Designing a minibinder against Clostridium SlyA

The binder covers a largely helical surface of SlyA, a transcriptional regulator from Clostridium. This surface combines aliphatic and aromatic side chains with a loop rich in serine and proline, and it has polar and charged groups around its edges. The starting design is a 91-residue minibinder that meets it mainly through its second and third helices.

Target sequence: MDKDNLLKVSESLVEFLWIIQNNMVKMPDIPKALEIAKNSQDECCSDLSIPPSHIRVIFYLIHYNSSPISQIADNLGISKPNMTPIIDNLINYGLVKRYNDPNDRRILRIELTKKAYDLLDAFRVVVCNSFKEKISTLSDDDIIILDDSISNLITILRKLK

Starting binder: DEEEEEEPEGSPAHKFLSAQLDVLAIKWDKVDAKVKEVERAIKALGGDGDPGLQKLLKELKKERRSVSLQVLFTEMLKHPGRFRRFIRRHQ

Structure prediction before any mutation:
């Protein structure tokens, strides 16, 4: 393997990451007109600022649908004392619900609500529209090439240790 | 074919995105602390205190929301399989 080629690829990867980071940093605040999340309880959310730890729980539950609280804590590396306020806040936001495991009523399970899925879908639309606008000047041929290039990049990067 | 669950642990992309999440979490905490400090000052002044504090509070809450959205976006990048399944279920 030519060391000059490895350096070139490494520099290209750094530039790619900077382009992505700049796009995320310049991602506009979601306008109130588009992103006024329709929390059914309305007045609780003049500012929908979900803490990072709470977002991690949401993404865990997207994958597992429903999980015992202890298992969420273990998989995310969050202590039980720190998990309790996270779950309580998510319940207060209406984003998760708690229920007894039907096979062992001493186990409390957590799952996402319809409101959480609606919020994630609204966010998906905003993100997709933001990227759509950024690439809208590309030709149809360039869009095809971009899609293939991204797919290949992801496949290769997943091989790294 | 291959699982699309999430970025493999230990990959450079996973390490980069995890480092970005750490930076964003620190930023969120700092902004949140400022929001709470300004909220306490406004409450101590009887609610509708100094218009400058109200303007500052509004700007800080906007920054906090922006950081939350950046965290959400970075988590989507870290877990592409979860995001793809989410999209398919909502099409």

Every structure here is computed, and every change in binding is a prediction rather than a measurement. Each trial makes substitutions in the reference, the best design up to that point, and is compared with it. Residues belong to the binder unless identified as the target's.

Trial 1. What happens when the starting design receives p.Gln20Ile, p.Arg64Ser and p.Phe86Tyr?

Prediction: The variant scores far below the reference and cannot be placed reliably on the target. In the reference, Gln20 only grazes the target, Arg64 in helix 2 hydrogen-bonds to target Ser49, and Phe86 in helix 3 rests against target Tyr117, Leu120 and Asp121. Serine may be too short to replace arginine, or the new hydroxyl at 86 may fit poorly, but without a trustworthy structure these remain guesses.

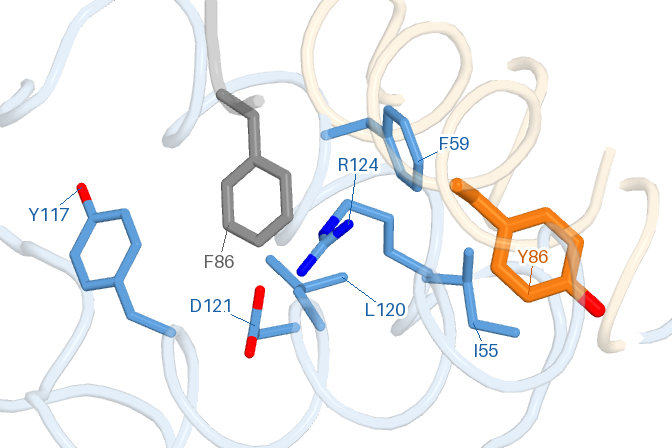
The p.Phe86Tyr variant is laid onto the earlier pose near target Tyr117, Leu120 and Asp121, with the old side chain gray, the new one orange and target residues blue. Throughout, dashed lines are the polar contacts of just the one model drawn; the text follows the consensus of the predictions, so the two can differ.

Trial 2. How does the design fare with p.Glu7Leu, p.Lys62Glu and p.Ile87Phe?

Prediction: It is a poorer predicted binder. Positions 7 and 62 make no lasting contact with the target before or after. In helix 3, Phe87 lies against target Arg124 just as isoleucine does, and Phe83 even gains contact with target Phe59. The contacts do not explain the decline.

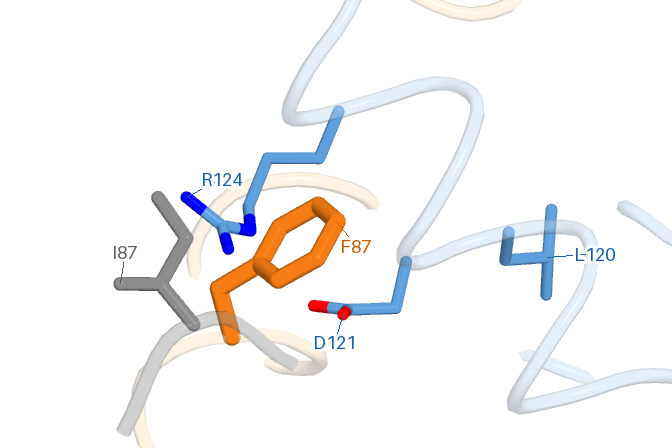
The p.Ile87Phe substitution is shown with target Leu120, Asp121 and Arg124.

Trial 3. What is the effect of p.Glu7Gln, p.Lys58Ile and p.Arg64His?

Prediction: The set is predicted to weaken binding. Positions 7 and 58 stay clear of the target. His64 still touches target Ser49 but lacks the hydrogen bond of the longer, more flexible arginine, which is a plausible cause.

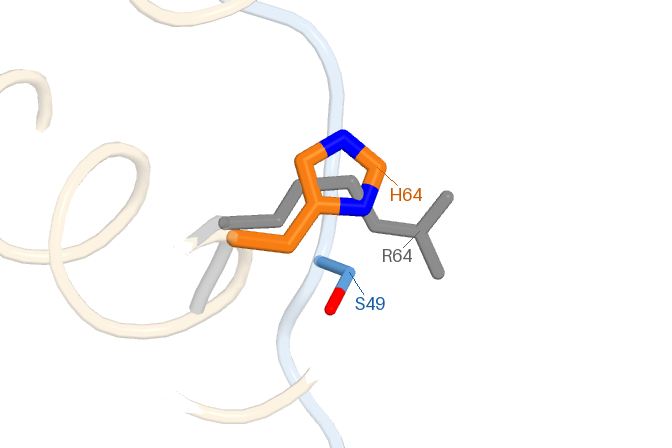
With the old binder laid onto the new pose, p.Arg64His appears beside target Ser49.

Trial 4. Where do p.Trp28Val, p.Arg64Thr and p.Arg82Gln leave the design?

Prediction: It scores far below the reference, with no dependable binding arrangement. In the reference, Trp28 in helix 1 covers target Ile50, Pro51 and Pro52, Arg64 bonds to target Ser49, and Arg82 in helix 3 hydrogen-bonds to the backbone of target Phe59. All the replacements are shorter, so several anchors may be lost together.

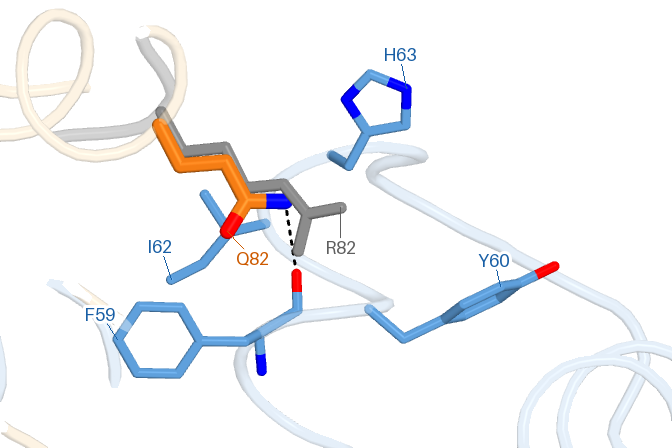
The p.Arg82Gln substitution is shown with target Phe59, Tyr60, Ile62 and His63.

Trial 5. What follows from p.Gln20Arg, p.Trp28Tyr and p.Glu75Tyr?

Prediction: The variant scores above the reference and replaces it, so all three substitutions carry forward. Arg20 finds no stable partner. Tyr28 gives up contact with target Ile50, but keeps a ring against target Pro51 and Pro52 and hydrogen-bonds to the backbone of target Ser49. In helix 2, Tyr75 retains glutamate's contacts with target Ile55 and Phe59 and adds target Arg56. A ring probably suits those nonpolar neighbors better than a carboxylate does.

Elsewhere, Phe83 gains target Phe59 and Leu120, and Phe86 gains target Ile62. Some contacts disappear, including the hydrogen bond from Arg85 to target His63. No single substitution can be given the credit.

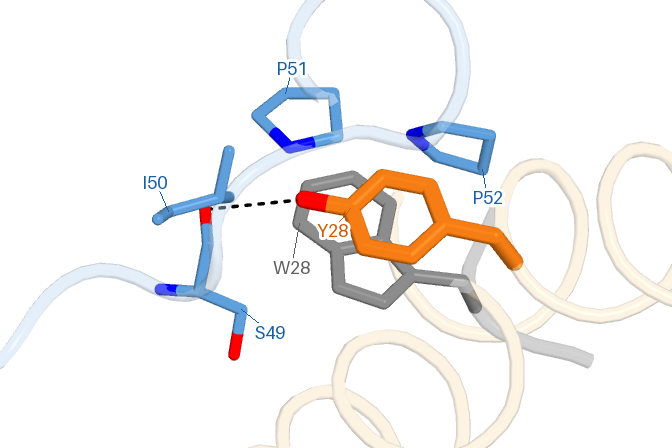
The p.Trp28Tyr substitution is shown with target Ser49, Ile50, Pro51 and Pro52.

Trial 6. How do p.Glu7Pro, p.Ala25Leu and p.Leu72Val affect the design?

Prediction: They yield a much poorer predicted binder. Position 7 remains off the interface, position 25 in helix 1 still meets target Pro52, and position 72 in helix 2 still meets target Ile55, Phe59 and Phe123. Unchanged partners leave the drop unexplained. Valine may fill that hydrophobic site less well and is less favorable in a helix, while leucine may crowd a space suited to alanine.

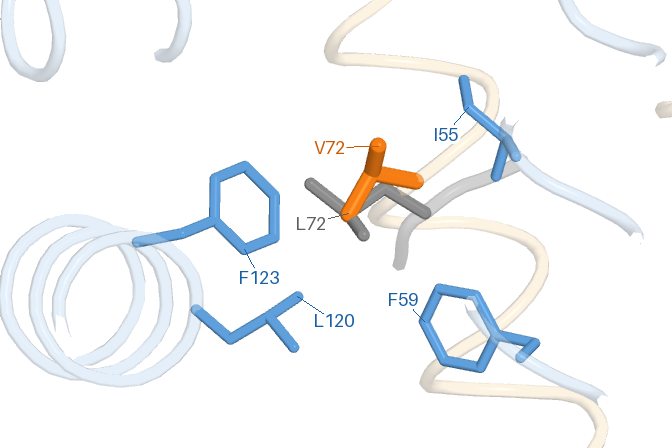
The p.Leu72Val substitution is shown among target Ile55, Phe59, Leu120 and Phe123.

Trial 7. What comes of p.Glu5Lys, p.Tyr75Phe and p.Ile87Phe?

Prediction: Weaker binding is expected. Position 5 loses a glancing contact with target His63. Phe75 keeps tyrosine's partners, and Phe87 keeps isoleucine's, here target Tyr117, Leu120, Asp121 and Arg124. Nearby, Phe83 loses target Leu120. Since p.Ile87Phe also occurs in trial 2, a ring at 87 may sit badly, though the missing hydroxyl at 75 could contribute.

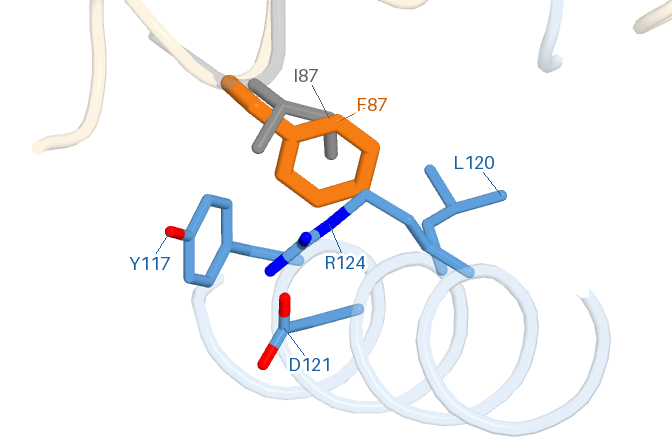
With the old binder laid onto the new pose, p.Ile87Phe appears beside target Tyr117, Leu120, Asp121 and Arg124.

Trial 8. What do p.Lys30Ala, p.Arg65Met and p.Pro80Tyr do?

Prediction: They are predicted to strengthen binding, and the variant becomes the reference with all three retained. In helix 2, Arg65 only brushes target Leu34 and Ser49, whereas Met65 settles against target Leu48. A flexible, nonpolar side chain is a natural partner for leucine and may outweigh the contact that Ile87 loses with target Arg124. Positions 30 and 80 do not engage the target in either design, but could matter through the binder's own fold.

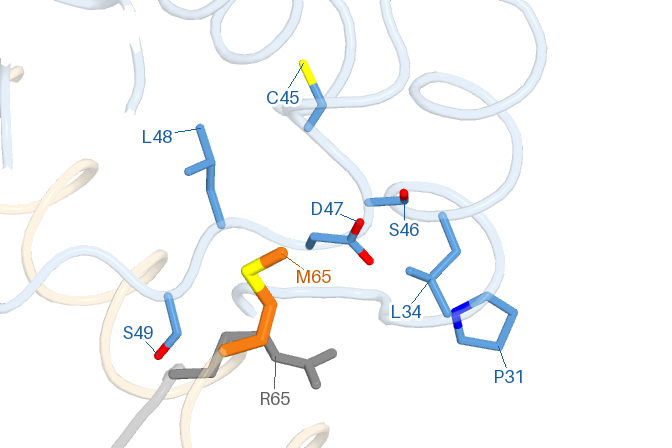
The p.Arg65Met substitution is shown with target Pro31, Leu34 and the stretch from Cys45 to Ser49.

Trial 9. How does the design respond to p.Tyr28Leu, p.Ser68Trp and p.Leu72Glu?

Prediction: It scores far below the reference, and no credible complex emerges. Leucine cannot reproduce the hydrogen bond of Tyr28. Ser68 in helix 2 lies against target Ser49 and bonds to the backbone of target Ile50, where tryptophan probably lacks room. Glu72 would bring a charge among target Ile55, Phe59 and Phe123. Any of these could be responsible.

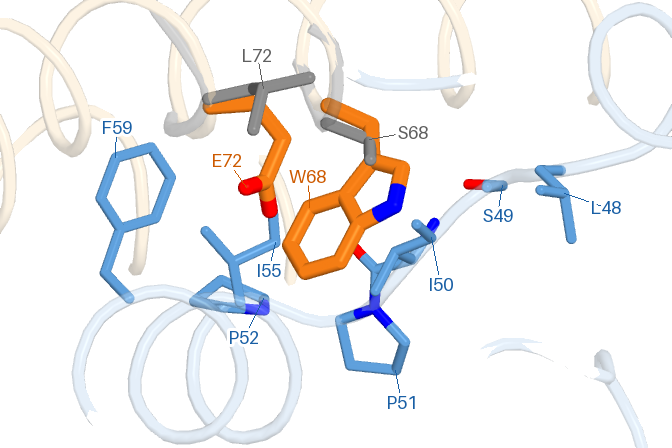
The variant with p.Ser68Trp and p.Leu72Glu is laid onto the earlier pose near target Leu48 to Pro52, Ile55 and Phe59.

Trial 10. What results from p.Tyr75Arg, p.Phe83Asn and p.Ile87Leu?

Prediction: The result is a poorer predicted binder. Arg75 keeps tyrosine's partners but puts a positive charge near target Arg56. In helix 3, Asn83 loses the hold of phenylalanine on target Phe59, Leu120 and Arg124, and Leu87 also disengages. Arg82 and Phe86 shed contacts too, although His79 gains target Ile62. Charge repulsion and a loosened helix 3 are both likely contributors.

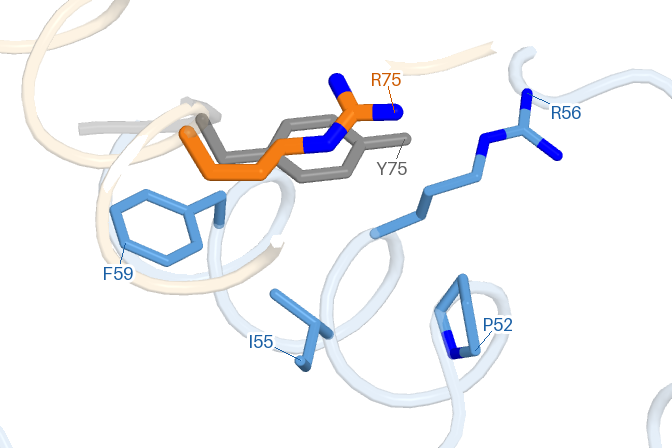
The p.Tyr75Arg substitution is shown with target Pro52, Ile55, Arg56 and Phe59.

Trial 11. How does a variant with p.Ser66Arg, p.Gln70Glu and p.Tyr75His compare?

Prediction: It scores about level with the reference, which stays. Along helix 2, position 66 loses faint contacts with target Met27 and Ile30, and position 70 lets go of target Met27, suggesting that these contacts matter little. His75 still meets target Ile55, Arg56 and Phe59, so another ring with a polar group appears able to stand in for tyrosine.

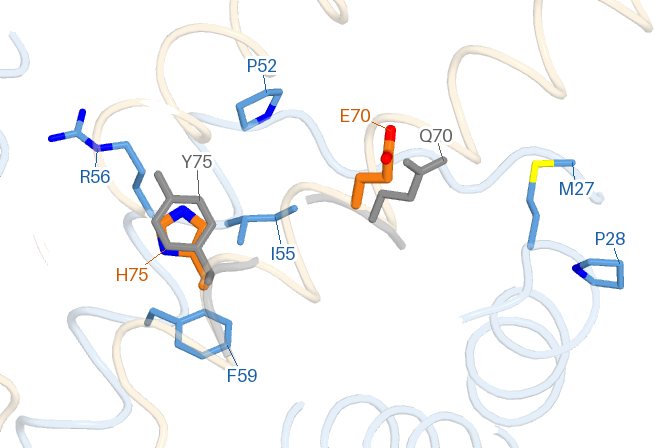
The p.Tyr75His and p.Gln70Glu substitutions are shown with target Met27, Pro28, Pro52, Ile55, Arg56 and Phe59.

Trial 12. What is the outcome of p.Arg20Lys, p.Gln70Asn and p.Leu77Ala?

Prediction: Computed binding is essentially unchanged, and the reference is kept. Positions 20 and 77 give up only marginal contacts around target Gln21. Asn70 preserves the amide and the contact with target Met27, while Met76 gains target Val127. These peripheral positions seem tolerant.

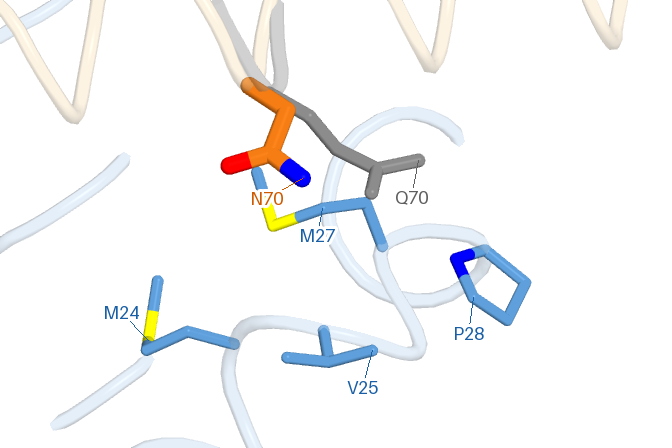
The p.Gln70Asn substitution is shown with target Met24, Val25, Met27 and Pro28.

Trial 13. What happens with p.Ala25Val, p.Met65Phe and p.Phe86Leu?

Prediction: The variant scores below the reference. Val25 still meets target Pro52, and Phe65 adds target Leu34 to Leu48. Leu86, however, keeps target Ile62 and Tyr117 while losing target Leu112 and Leu120. The smaller side chain probably covers this hydrophobic patch less fully. Enlarging Ala25, as in trial 6, may also carry a cost.

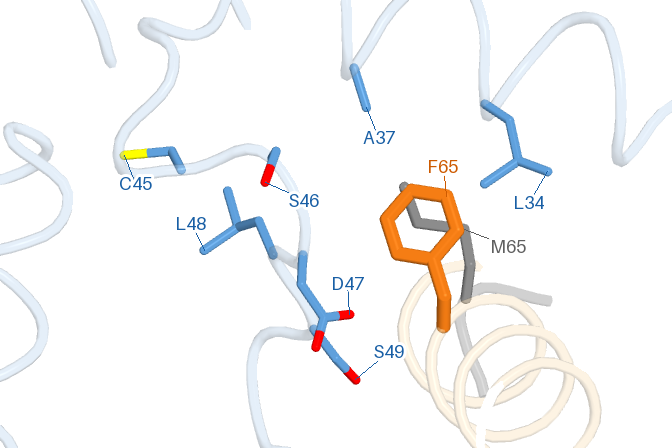
The p.Met65Phe substitution is shown with target Leu34, Ala37 and the stretch from Cys45 to Ser49.

Trial 14. How do p.Asp1Thr, p.Phe73Val and p.Met76Arg change matters?

Prediction: Binding is predicted to weaken greatly, and the binder sits differently on the target. Position 1 stays out of contact. In helix 2, Phe73 spans target Gln21, Val25, Met27, Phe123 and Val127, of which valine reaches only Val25. Position 76 trades target Phe123 for Phe59 and brings a charge to a nonpolar area. Arg82 and Phe83 lose contacts as well, consistent with a weakened hydrophobic center unsettling the wider interface.

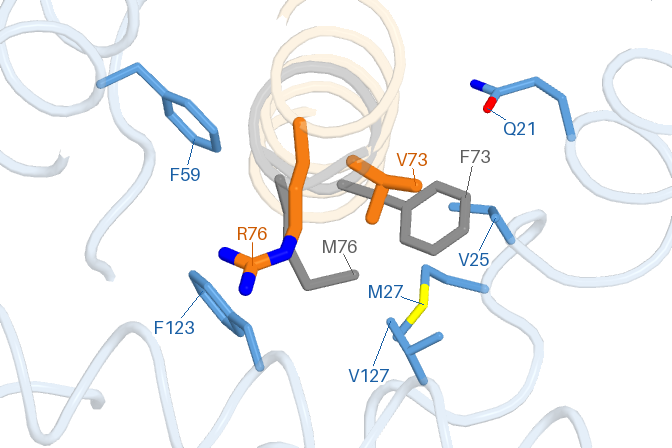
The p.Phe73Val and p.Met76Arg substitutions are shown with target Gln21, Val25, Met27, Phe59, Phe123 and Val127.

Trial 15. What is the effect of p.Tyr28Trp, p.Arg82Tyr and p.Gln91Leu?

Prediction: The variant is a comparable predicted binder and does not displace the reference. Trp28 forfeits the hydrogen bond to target Ser49 but regains target Ile50 alongside the prolines, so either large ring seems acceptable. Tyr82 loses target Ile62 but hydrogen-bonds to target His63. Terminal position 91 only skims the target in both designs.

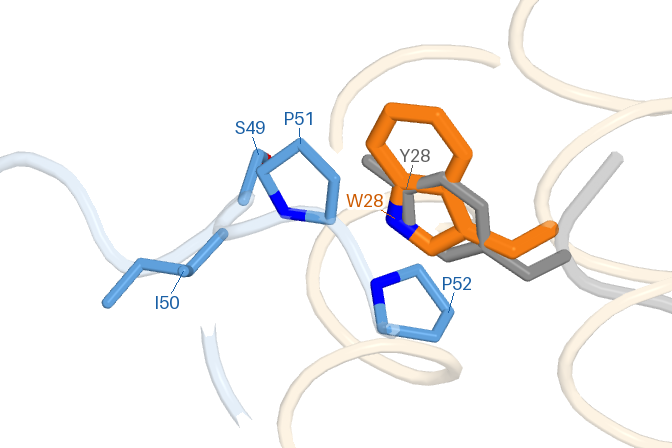
The p.Tyr28Trp substitution is shown with target Ser49, Ile50, Pro51 and Pro52.

Trial 16. How does the design fare with p.Leu72Met, p.Phe73Trp and p.His90Leu?

Prediction: It scores below the reference. Met72 keeps leucine's partners, Trp73 exchanges target Gln21 for Phe131, and position 90 in helix 3 moves from target Tyr117 to Asp121, a poor match for leucine. Leu69, Met76 and Ile87 gain contacts, but His79, Phe83 and Phe86 lose target Phe59, Leu120 and Leu112, respectively. The bulkier ring at 73 may disturb the neighboring fit, though this trial cannot single it out.

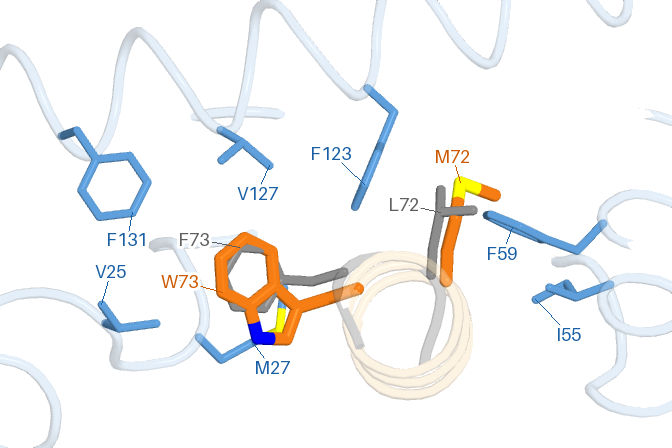
The p.Phe73Trp and p.Leu72Met substitutions are shown with target Val25, Met27, Ile55, Phe59, Phe123, Val127 and Phe131.

The best design overall comes from trial 8 and carries p.Gln20Arg, p.Trp28Tyr, p.Lys30Ala, p.Arg65Met, p.Glu75Tyr and p.Pro80Tyr. It is a far better predicted binder than the starting design, and its interface is modelled with confidence.

Final binder: DEEEEEEPEGSPAHKFLSARLDVLAIKYDAVDAKVKEVERAIKALGGDGDPGLQKLLKELKKERMSVSLQVLFTYMLKHYGRFRRFIRRHQ

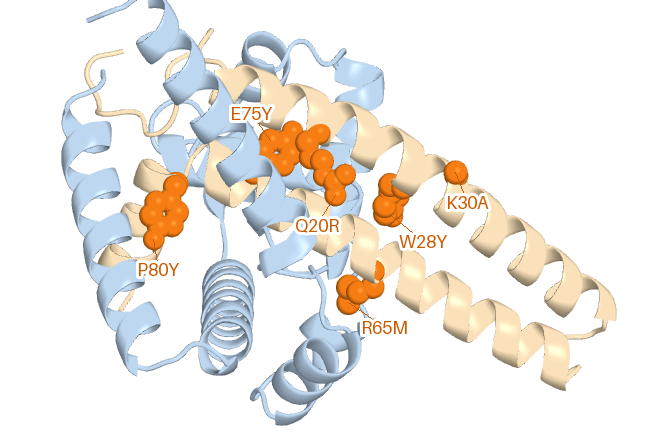
The whole final complex shows the target in pale blue, the binder in pale orange and the side chains that differ from the start as orange spheres.

What, then, does this target want? Because substitutions come in groups, preferences at single positions are inferences. The predictions favor a closely fitted hydrophobic center on helix 2, with Leu72 against target Ile55, Phe59 and Phe123, Phe73 between target Met27 and Val127, and a nonpolar Met76. Position 75 appears best served by a ring with a polar group, tyrosine or histidine. On helix 3, they favor Phe83, Phe86 and Ile87 over the surface around target Leu120.

Along the target's stretch from Leu48 to Pro52, the predictions favor tyrosine or tryptophan at 28, small residues at 25 and 68, hydrogen-bonding arginine at 64 and nonpolar methionine at 65. Positions 20, 66, 70, 77 and 91 seem more forgiving. The changes to avoid are shrinking the aromatic anchors, adding charge to the hydrophobic center, placing a positive charge beside target Arg56, and adding bulk at 25, 68, 73 or 87.